The target was a phage protein.

Target sequence: MSNIDKQALTKVYVTKYALTEGPFSIDAEILYEGLMAVYSVNGYLNHVHGKDFWLTEQEALADCERRRQAKIKSLEKQKSKLEKMTFAIKEVLS

Starting binder sequence: GLLSVRELVEALFASFVEDVREFGDEEKAFREFLEELRKFLKAMGEPFSEEVRRIIRRLYRRFAAQ

This is the structural model for those sequences.
Amino acid sequence: MSNIDKQALTKVYVTKYALTEGPFSIDAEILYEGLMAVYSVNGYLNHVHGKDFWLTEQEALADCERRRQAKIKSLEKQKSKLEKMTFAIKEVLS
Amino acid sequence: GLLSVRELVEALFASFVEDVREFGDEEKAFREFLEELRKFLKAMGEPFSEEVRRIIRRLYRRFAAQ
């Protein structure tokens, strides 16, 4: 009776949480022609797709840097909005 | 498959919402959502149907009302 490999796991590098918990590697099942990775943590299935996982460490670290720069840019815009904000106290009638 | 077409659209749309909340660039995030959805639909052998469009419109109206 031939051996059948029921699980083919690939090491992936997950960057979805890069700016909070940090990037991590994990063995995952690759689905949809490489578009999705599925893995288990403490018995719970997780799915990541698109730009949230990578097949190499180098690609993942590059994505972490892209996410950092995008977040910095967003925060700079928010800082500018706050600096230009003005206030006028409105009377609210009930 | 692991996901139905509806479940896929909902999952990718949730990522769009997270990107907008995190990075603030709604136009870019929506473009990326559509690009990714088209890749998935192709991989699943599914068309970009009117049903898919209705699901997106419903999700977007809910997102925009918040």

All structures and binding outcomes here were computed, and none was tested by experiment.

## Step 1: Positions 2, 12 and 22

The binder received three changes: Leu2 to Arg, Leu12 to Met and Glu22 to His. Leu2 had rested against target Leu31, with a backbone hydrogen bond to Tyr32, and Leu12 against target His49. Glu22 had met target Lys71 through packing and a backbone hydrogen bond.

The variant was a far poorer predicted binder and could not be placed reliably on the target, and no single change could be blamed. The starting design remained the parent sequence, the best so far and the basis for the next step.

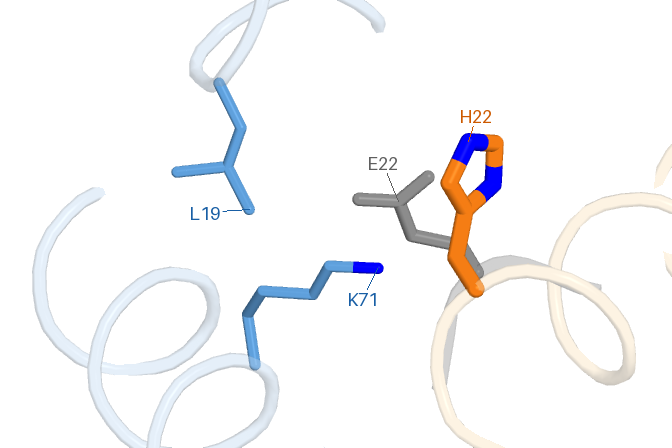
Glu22 to His, with the old side chain in gray, the new one in orange, and target Leu19 and Lys71 in blue. Only one of the repeated predictions is pictured each time, with dashes for its possible hydrogen bonds; some don't hold up in repeat predictions, and the text doesn't count them.

## Step 2: Position 14

Ala14 to Gln altered a residue in the binder's first helix that had no lasting contact with the target. Predicted binding was essentially unchanged, and alanine stayed. Glutamine found no partner either, which probably explained the indifference.

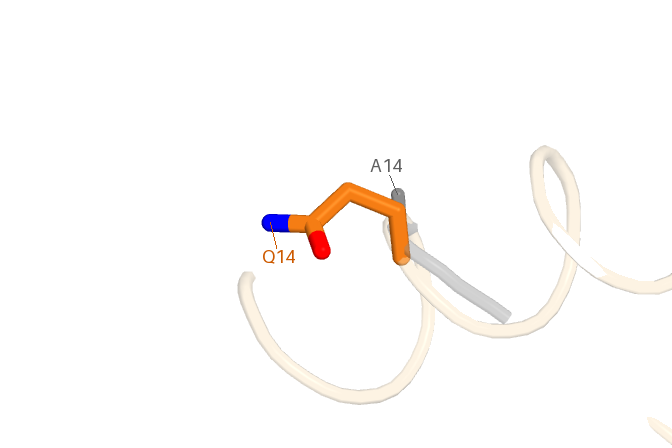
Ala14 to Gln, with no target residue near enough to be drawn.

## Step 3: Position 40

Phe40 to Ile replaced a ring in the second helix that lay against target Tyr32, Leu35, Met36 and His49. The variant was about as good a predicted binder as the parent sequence and was not kept. Isoleucine lost only His49, while binder Gly1 and Leu3 gained contact with target His47 and binder Leu2 packed against Tyr32. An aromatic ring therefore seemed dispensable here.

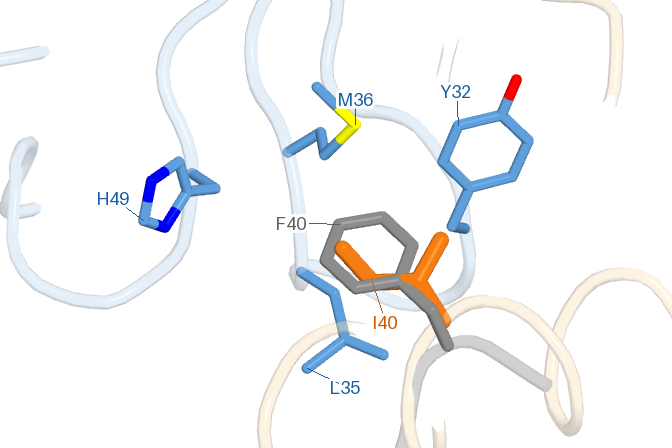
Phe40 to Ile among target Tyr32, Leu35, Met36 and His49.

## Step 4: Position 36

Glu36 to Met removed a carboxylate that hydrogen-bonded to the backbone of target Gly50. This made little difference to predicted binding, so glutamate remained. Methionine leaned on Gly50 instead, perhaps replacing the polar contact with packing of similar value.

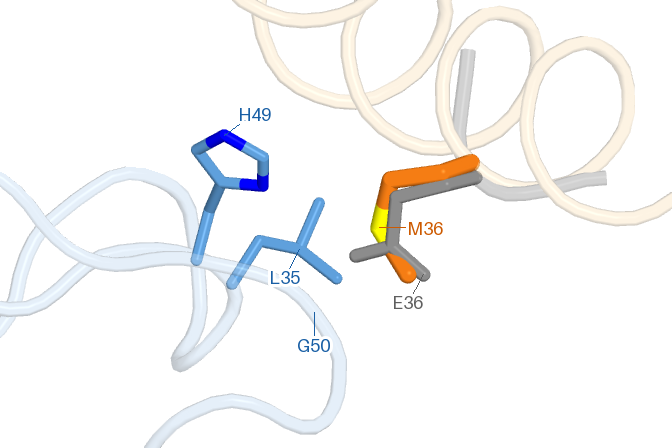
Glu36 to Met beside target Leu35, His49 and Gly50.

## Step 5: Position 11

Ala11 to Thr enlarged a side chain that only grazed target His49. Predicted binding held level, and the change was dropped. Threonine's contact was just as marginal, so its added hydroxyl and methyl groups apparently had little to do.

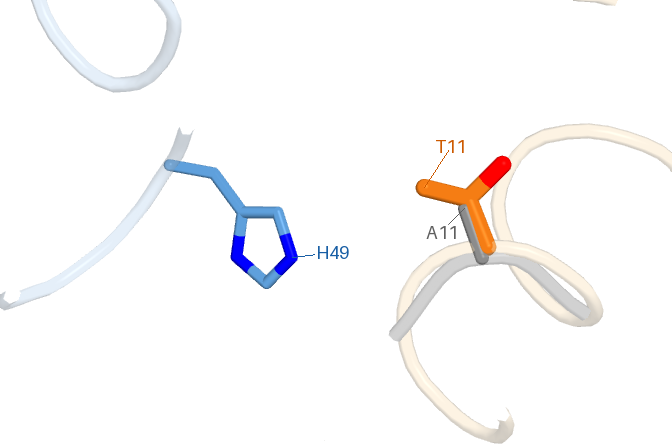
Ala11 to Thr near target His49.

## Step 6: Position 23

Phe23 to Met exchanged the ring at the end of the first helix, which sat against target Ala70 and Lys71, for a flexible chain. The change was predicted to impair binding severely and was discarded. Methionine kept Ala70 but lost Lys71. Lysine's long hydrocarbon stem can support a flat ring, and hydrophobic character alone was apparently no substitute for that fit.

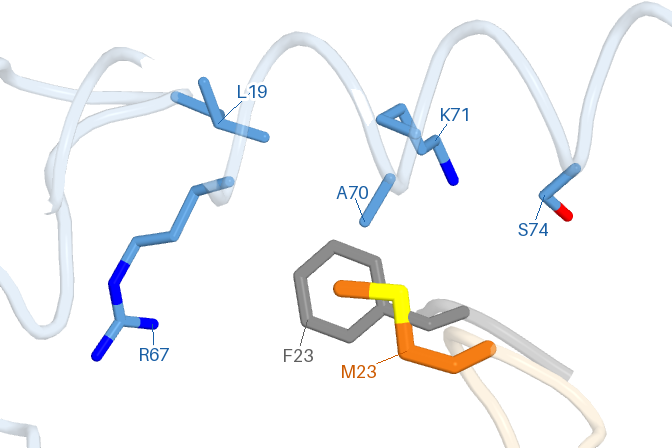
Phe23 to Met with target Leu19, Arg67, Ala70, Lys71 and Ser74.

## Step 7: Position 39

Lys39 to Val shortened a side chain lying against target Leu35. A much poorer predicted binder resulted, and lysine was retained. Valine still reached Leu35, but binder Ala43, one helical turn away, lost target Tyr32 and Glu33. The β-branched residue may have shifted how the helix sat, a cost that new contacts from binder Leu2 and Glu36 did not offset.

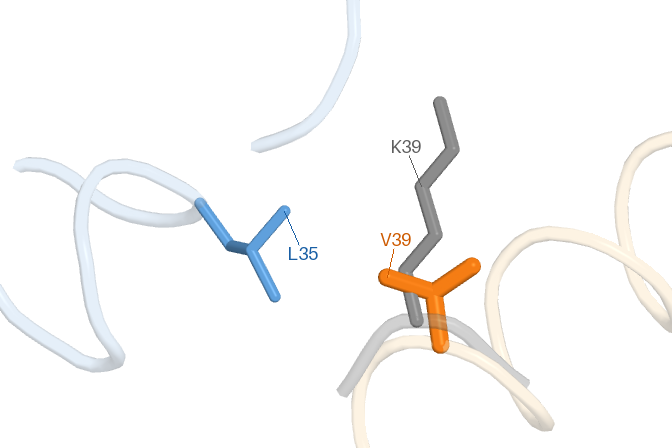
Lys39 to Val next to target Leu35.

## Step 8: Position 43

Ala43 to Leu added bulk where a methyl group had touched target Tyr32 and Glu33. This variant was a better predicted binder and became the parent sequence. Leucine kept those neighbors and also reached Leu35, probably covering more of the target's hydrophobic surface. Elsewhere, binder Leu2 settled against target Tyr32, and binder Glu18 formed a salt bridge with target Lys16.

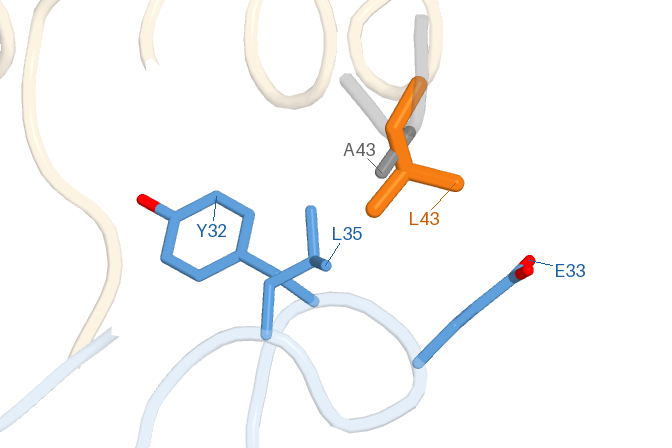
Ala43 to Leu with target Tyr32, Glu33 and Leu35.

## Step 9: Positions 2, 32 and 43

Leu2 to Tyr, Glu32 to Trp and Leu43 to Tyr were made together in the binder. On the target, Leu2 had contacted Tyr32, Glu32 had brushed Lys51, and Leu43 had covered Tyr32, Glu33 and Leu35.

Predicted binding hardly moved, and none was kept. Tyr2 spread over target Leu31, Tyr32, Met36, Val38 and His47, and Trp32 over His49, Gly50 and Lys51. However, Tyr43 missed Leu35, and binder Ser15 lost its hydrogen bond to target His49. Gains and losses may have canceled.

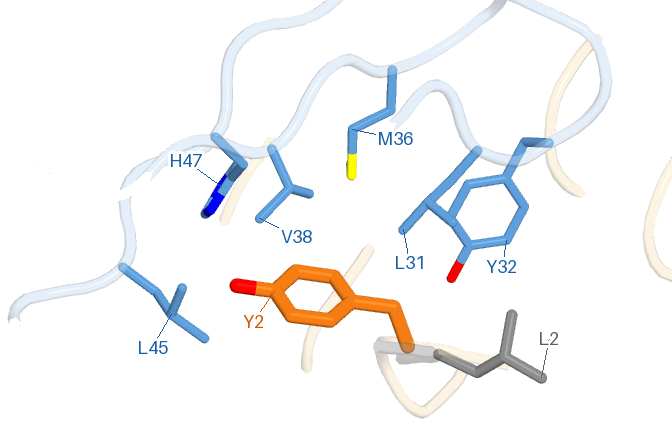
Leu2 to Tyr among target Leu31, Tyr32, Met36, Val38, Leu45 and His47.

## Step 10: Positions 3, 23 and 24

This step combined Leu3 to Phe, Phe23 to Arg and Gly24 to Met. Leu3 had a backbone hydrogen bond to target Tyr32, and Gly24 skimmed Ser74. In the current parent sequence, Phe23 nestled against target Leu19, Arg67, Ala70 and Lys71, with a backbone hydrogen bond to Ser74.

The set was predicted to impair binding greatly and was rejected. Phe3 lay against target Met36 and His47, Met24 had no stable partner, and Arg23 scarcely reached Lys71 and Ser74. A positive charge beside Arg67 and Lys71 was a plausible cause, though it was not tested alone.

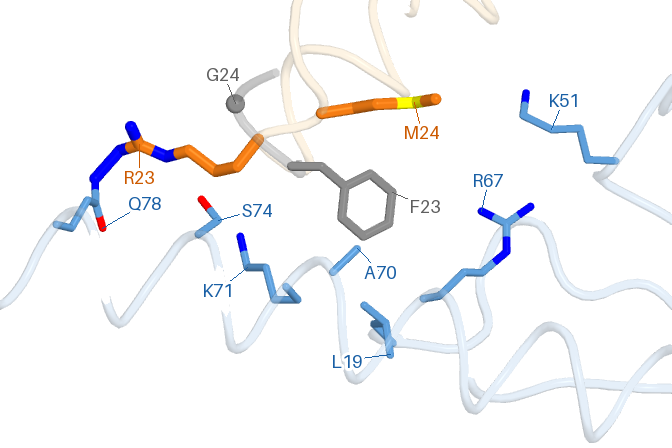
Phe23 to Arg and Gly24 to Met near target residues including Leu19, Arg67, Ala70, Lys71 and Ser74.

## Step 11: Positions 2, 23 and 43

The changes were Leu2 to Phe, Phe23 to Leu and Leu43 to Gln. Both original leucines had touched target Tyr32, with Leu43 also on Glu33 and Leu35, while Phe23 had occupied its site around Ala70 and Lys71. The result, a far poorer predicted binder, was set aside. No dependable bound arrangement emerged, so contacts could not explain the decline, although losing the ring again was a reasonable suspect.

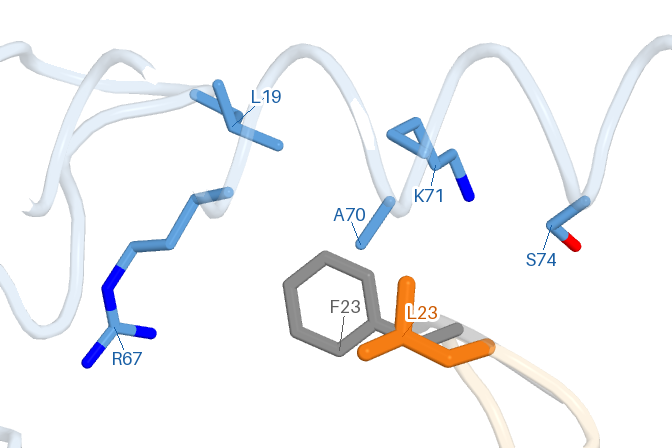
Phe23 to Leu with target Leu19, Arg67, Ala70, Lys71 and Ser74.

## Step 12: Position 23

Phe23 to Gln put an amide where the ring had met target Leu19, Arg67, Ala70 and Lys71. It was predicted to impair binding sharply, and phenylalanine stayed. Glutamine made only glancing contact with Ala70. Binder Glu22 gained a salt bridge to target Arg67, but Glu36 lost its bond to Gly50. Like methionine, glutamine probably lacked the broad, rigid face that suited this site.

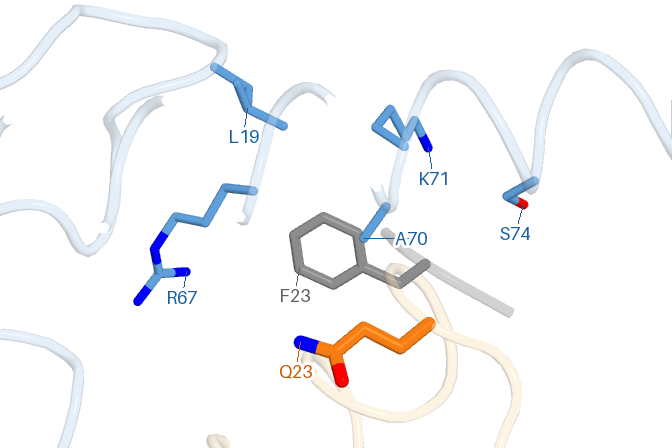
Phe23 to Gln with target Leu19, Arg67, Ala70, Lys71 and Ser74.

## Step 13: Position 1

Gly1 to Arg added a long, charged side chain at the binder's amino terminus, which had lightly touched target Leu31 and Tyr32. Predicted binding stayed about the same, as did the parent sequence. Arginine merely skirted Leu31, Val38, Leu45 and His47 on the target, apparently too loosely to matter.

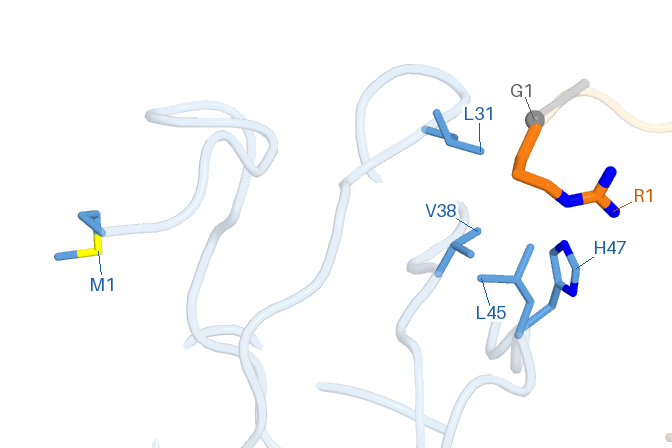
Gly1 to Arg near target Met1, Leu31, Val38, Leu45 and His47.

## Step 14: Position 3

Leu3 to Tyr altered a loop residue with a backbone hydrogen bond to target Tyr32. The variant was a comparable predicted binder and was not carried forward. Tyrosine rested on target Met36 without that bond, which suggested a roughly even exchange.

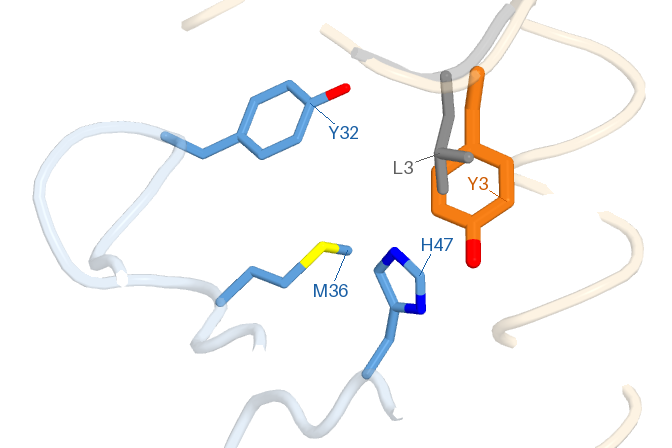
Leu3 to Tyr beside target Tyr32, Met36 and His47.

## Step 15: Positions 11, 40 and 43

Ala11 to Leu came with Phe40 to Met and Leu43 to Ala. Ala11 had grazed target His49, Phe40 had lain against Tyr32, Leu35, Met36 and His49, and Leu43 against Tyr32, Glu33 and Leu35.

Together they gave a poorer predicted binder, which was dropped. Leu11 reached target His47 and His49, but Met40 lost Tyr32 and Ala43 lost Leu35. Binder Phe23 also parted from target Leu19, Arg67 and Ser74. Undoing step 8 may have contributed, though the effects could not be separated.

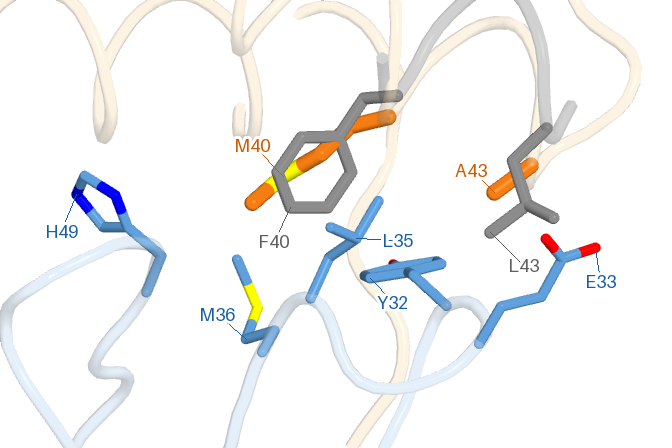
Phe40 to Met and Leu43 to Ala with target Tyr32, Glu33, Leu35, Met36 and His49.

## Step 16: Position 1

Gly1 to Asn placed a small amide at the terminus, where glycine had brushed target Leu31 and Tyr32. No real shift in binding was predicted, and glycine remained. Asparagine had only faint contact with Leu31, presumably too little to contribute.

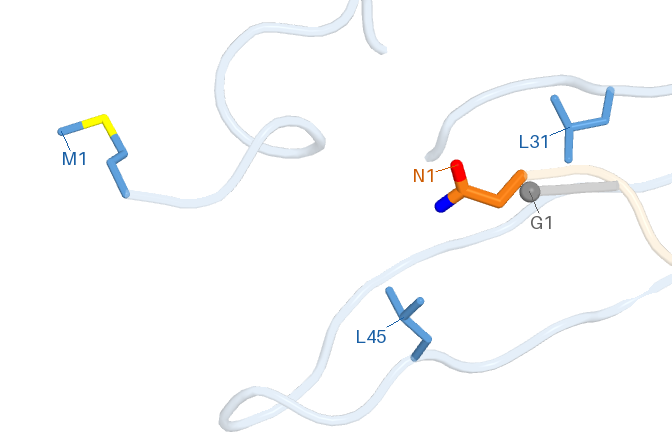
Gly1 to Asn near target Met1, Leu31 and Leu45.

## Step 17: Position 43

Leu43 to Val trimmed the side chain covering target Tyr32, Glu33 and Leu35. The change was predicted to improve binding and entered the parent sequence. Valine kept the same partners, while binder Leu2 gained packing against target Leu31, and Glu22 against Lys71. The local contacts did not explain the gain, but a more compact residue may have let the whole binder sit better.

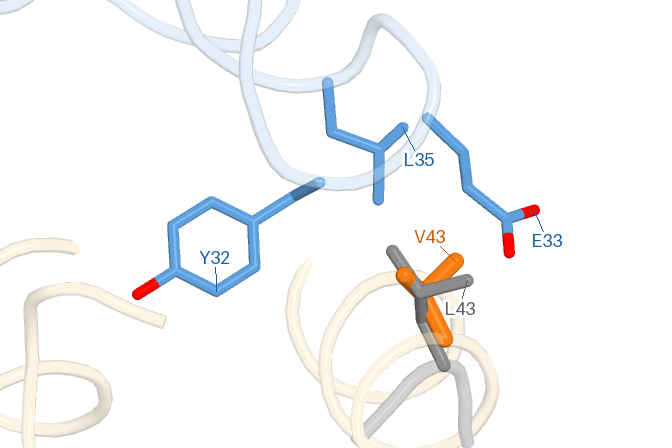
Leu43 to Val with target Tyr32, Glu33 and Leu35.

## Step 18: Positions 30, 36 and 43

Phe30 to Met, Glu36 to Asp and Val43 to Ala were combined. Phe30 had no regular partner on the target, Glu36 had bonded to the Gly50 backbone, and Val43 had touched Tyr32, Glu33 and Leu35.

This much poorer predicted binder was discarded. Met30 made no lasting contact, the shorter Asp36 only grazed target His49 and Gly50, and Ala43 again missed Leu35. Shortening two interface residues probably hurt, although an effect of Met30 on the binder's fold could not be excluded.

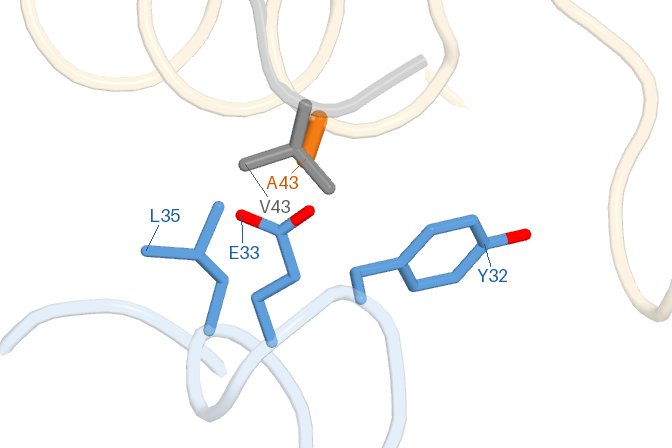
Val43 to Ala with target Tyr32, Glu33 and Leu35.

## Step 19: Positions 1, 18 and 65

Gly1 to His accompanied Glu18 to Asp and Ala65 to Gly. In this parent sequence, neither Gly1 nor Ala65 touched the target consistently, and Glu18 only just reached target Lys16.

The combination was a better predicted binder, and all three changes were kept. His1 hydrogen-bonded to target Glu29 and lay against Leu45, Asp18 formed a salt bridge with Lys16, and Gly65 remained without a partner. The packing gained by binder Leu2 and Glu22 in step 17 disappeared. The new contacts probably outweighed that loss, but no change could be credited individually.

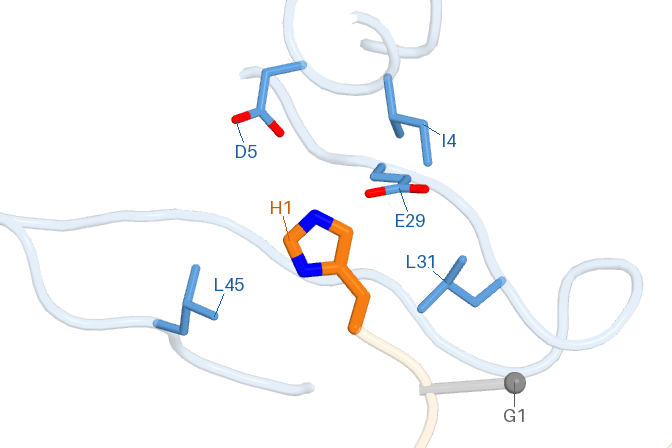
Gly1 to His, with the old binder laid onto the new pose, near target Ile4, Asp5, Glu29, Leu31 and Leu45.

## What the predictions favored

Step 19 gave the best design, a far better predicted binder than the start, with a confidently modelled interface. Its net changes were Gly1 to His, Glu18 to Asp, Ala43 to Val and Ala65 to Gly.

Final binder sequence: HLLSVRELVEALFASFVDDVREFGDEEKAFREFLEELRKFLKVMGEPFSEEVRRIIRRLYRRFAGQ

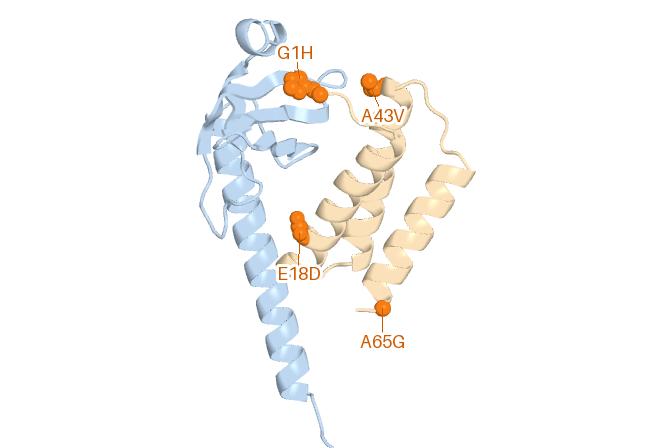
The final complex, with the target in pale blue, the binder in pale orange and side chains that differ from the start as orange spheres.

The predictions favored hydrophobic cover for target Tyr32, Leu35 and Met36, supplied by binder Lys39, Phe40, Val43 and Met44. Position 43 did best with a compact aliphatic residue that reached Leu35, valine ahead of leucine and leucine ahead of alanine. Position 40 accepted phenylalanine or isoleucine. At a second site, around target Ala70 and Lys71, binder position 23 called for phenylalanine, since every variant without it fared far worse.

Around these sites, the favored design kept Leu12 and Ser15 on target His49 and a long side chain at position 36 to reach Gly50. His1 near target Glu29 and Asp18 near Lys16 were supported only as part of a set.

The predictions argued against flexible or polar replacements for Phe23, valine at position 39 and alanine at position 43. They gave no reward for simply enlarging residues at the edge of the interface.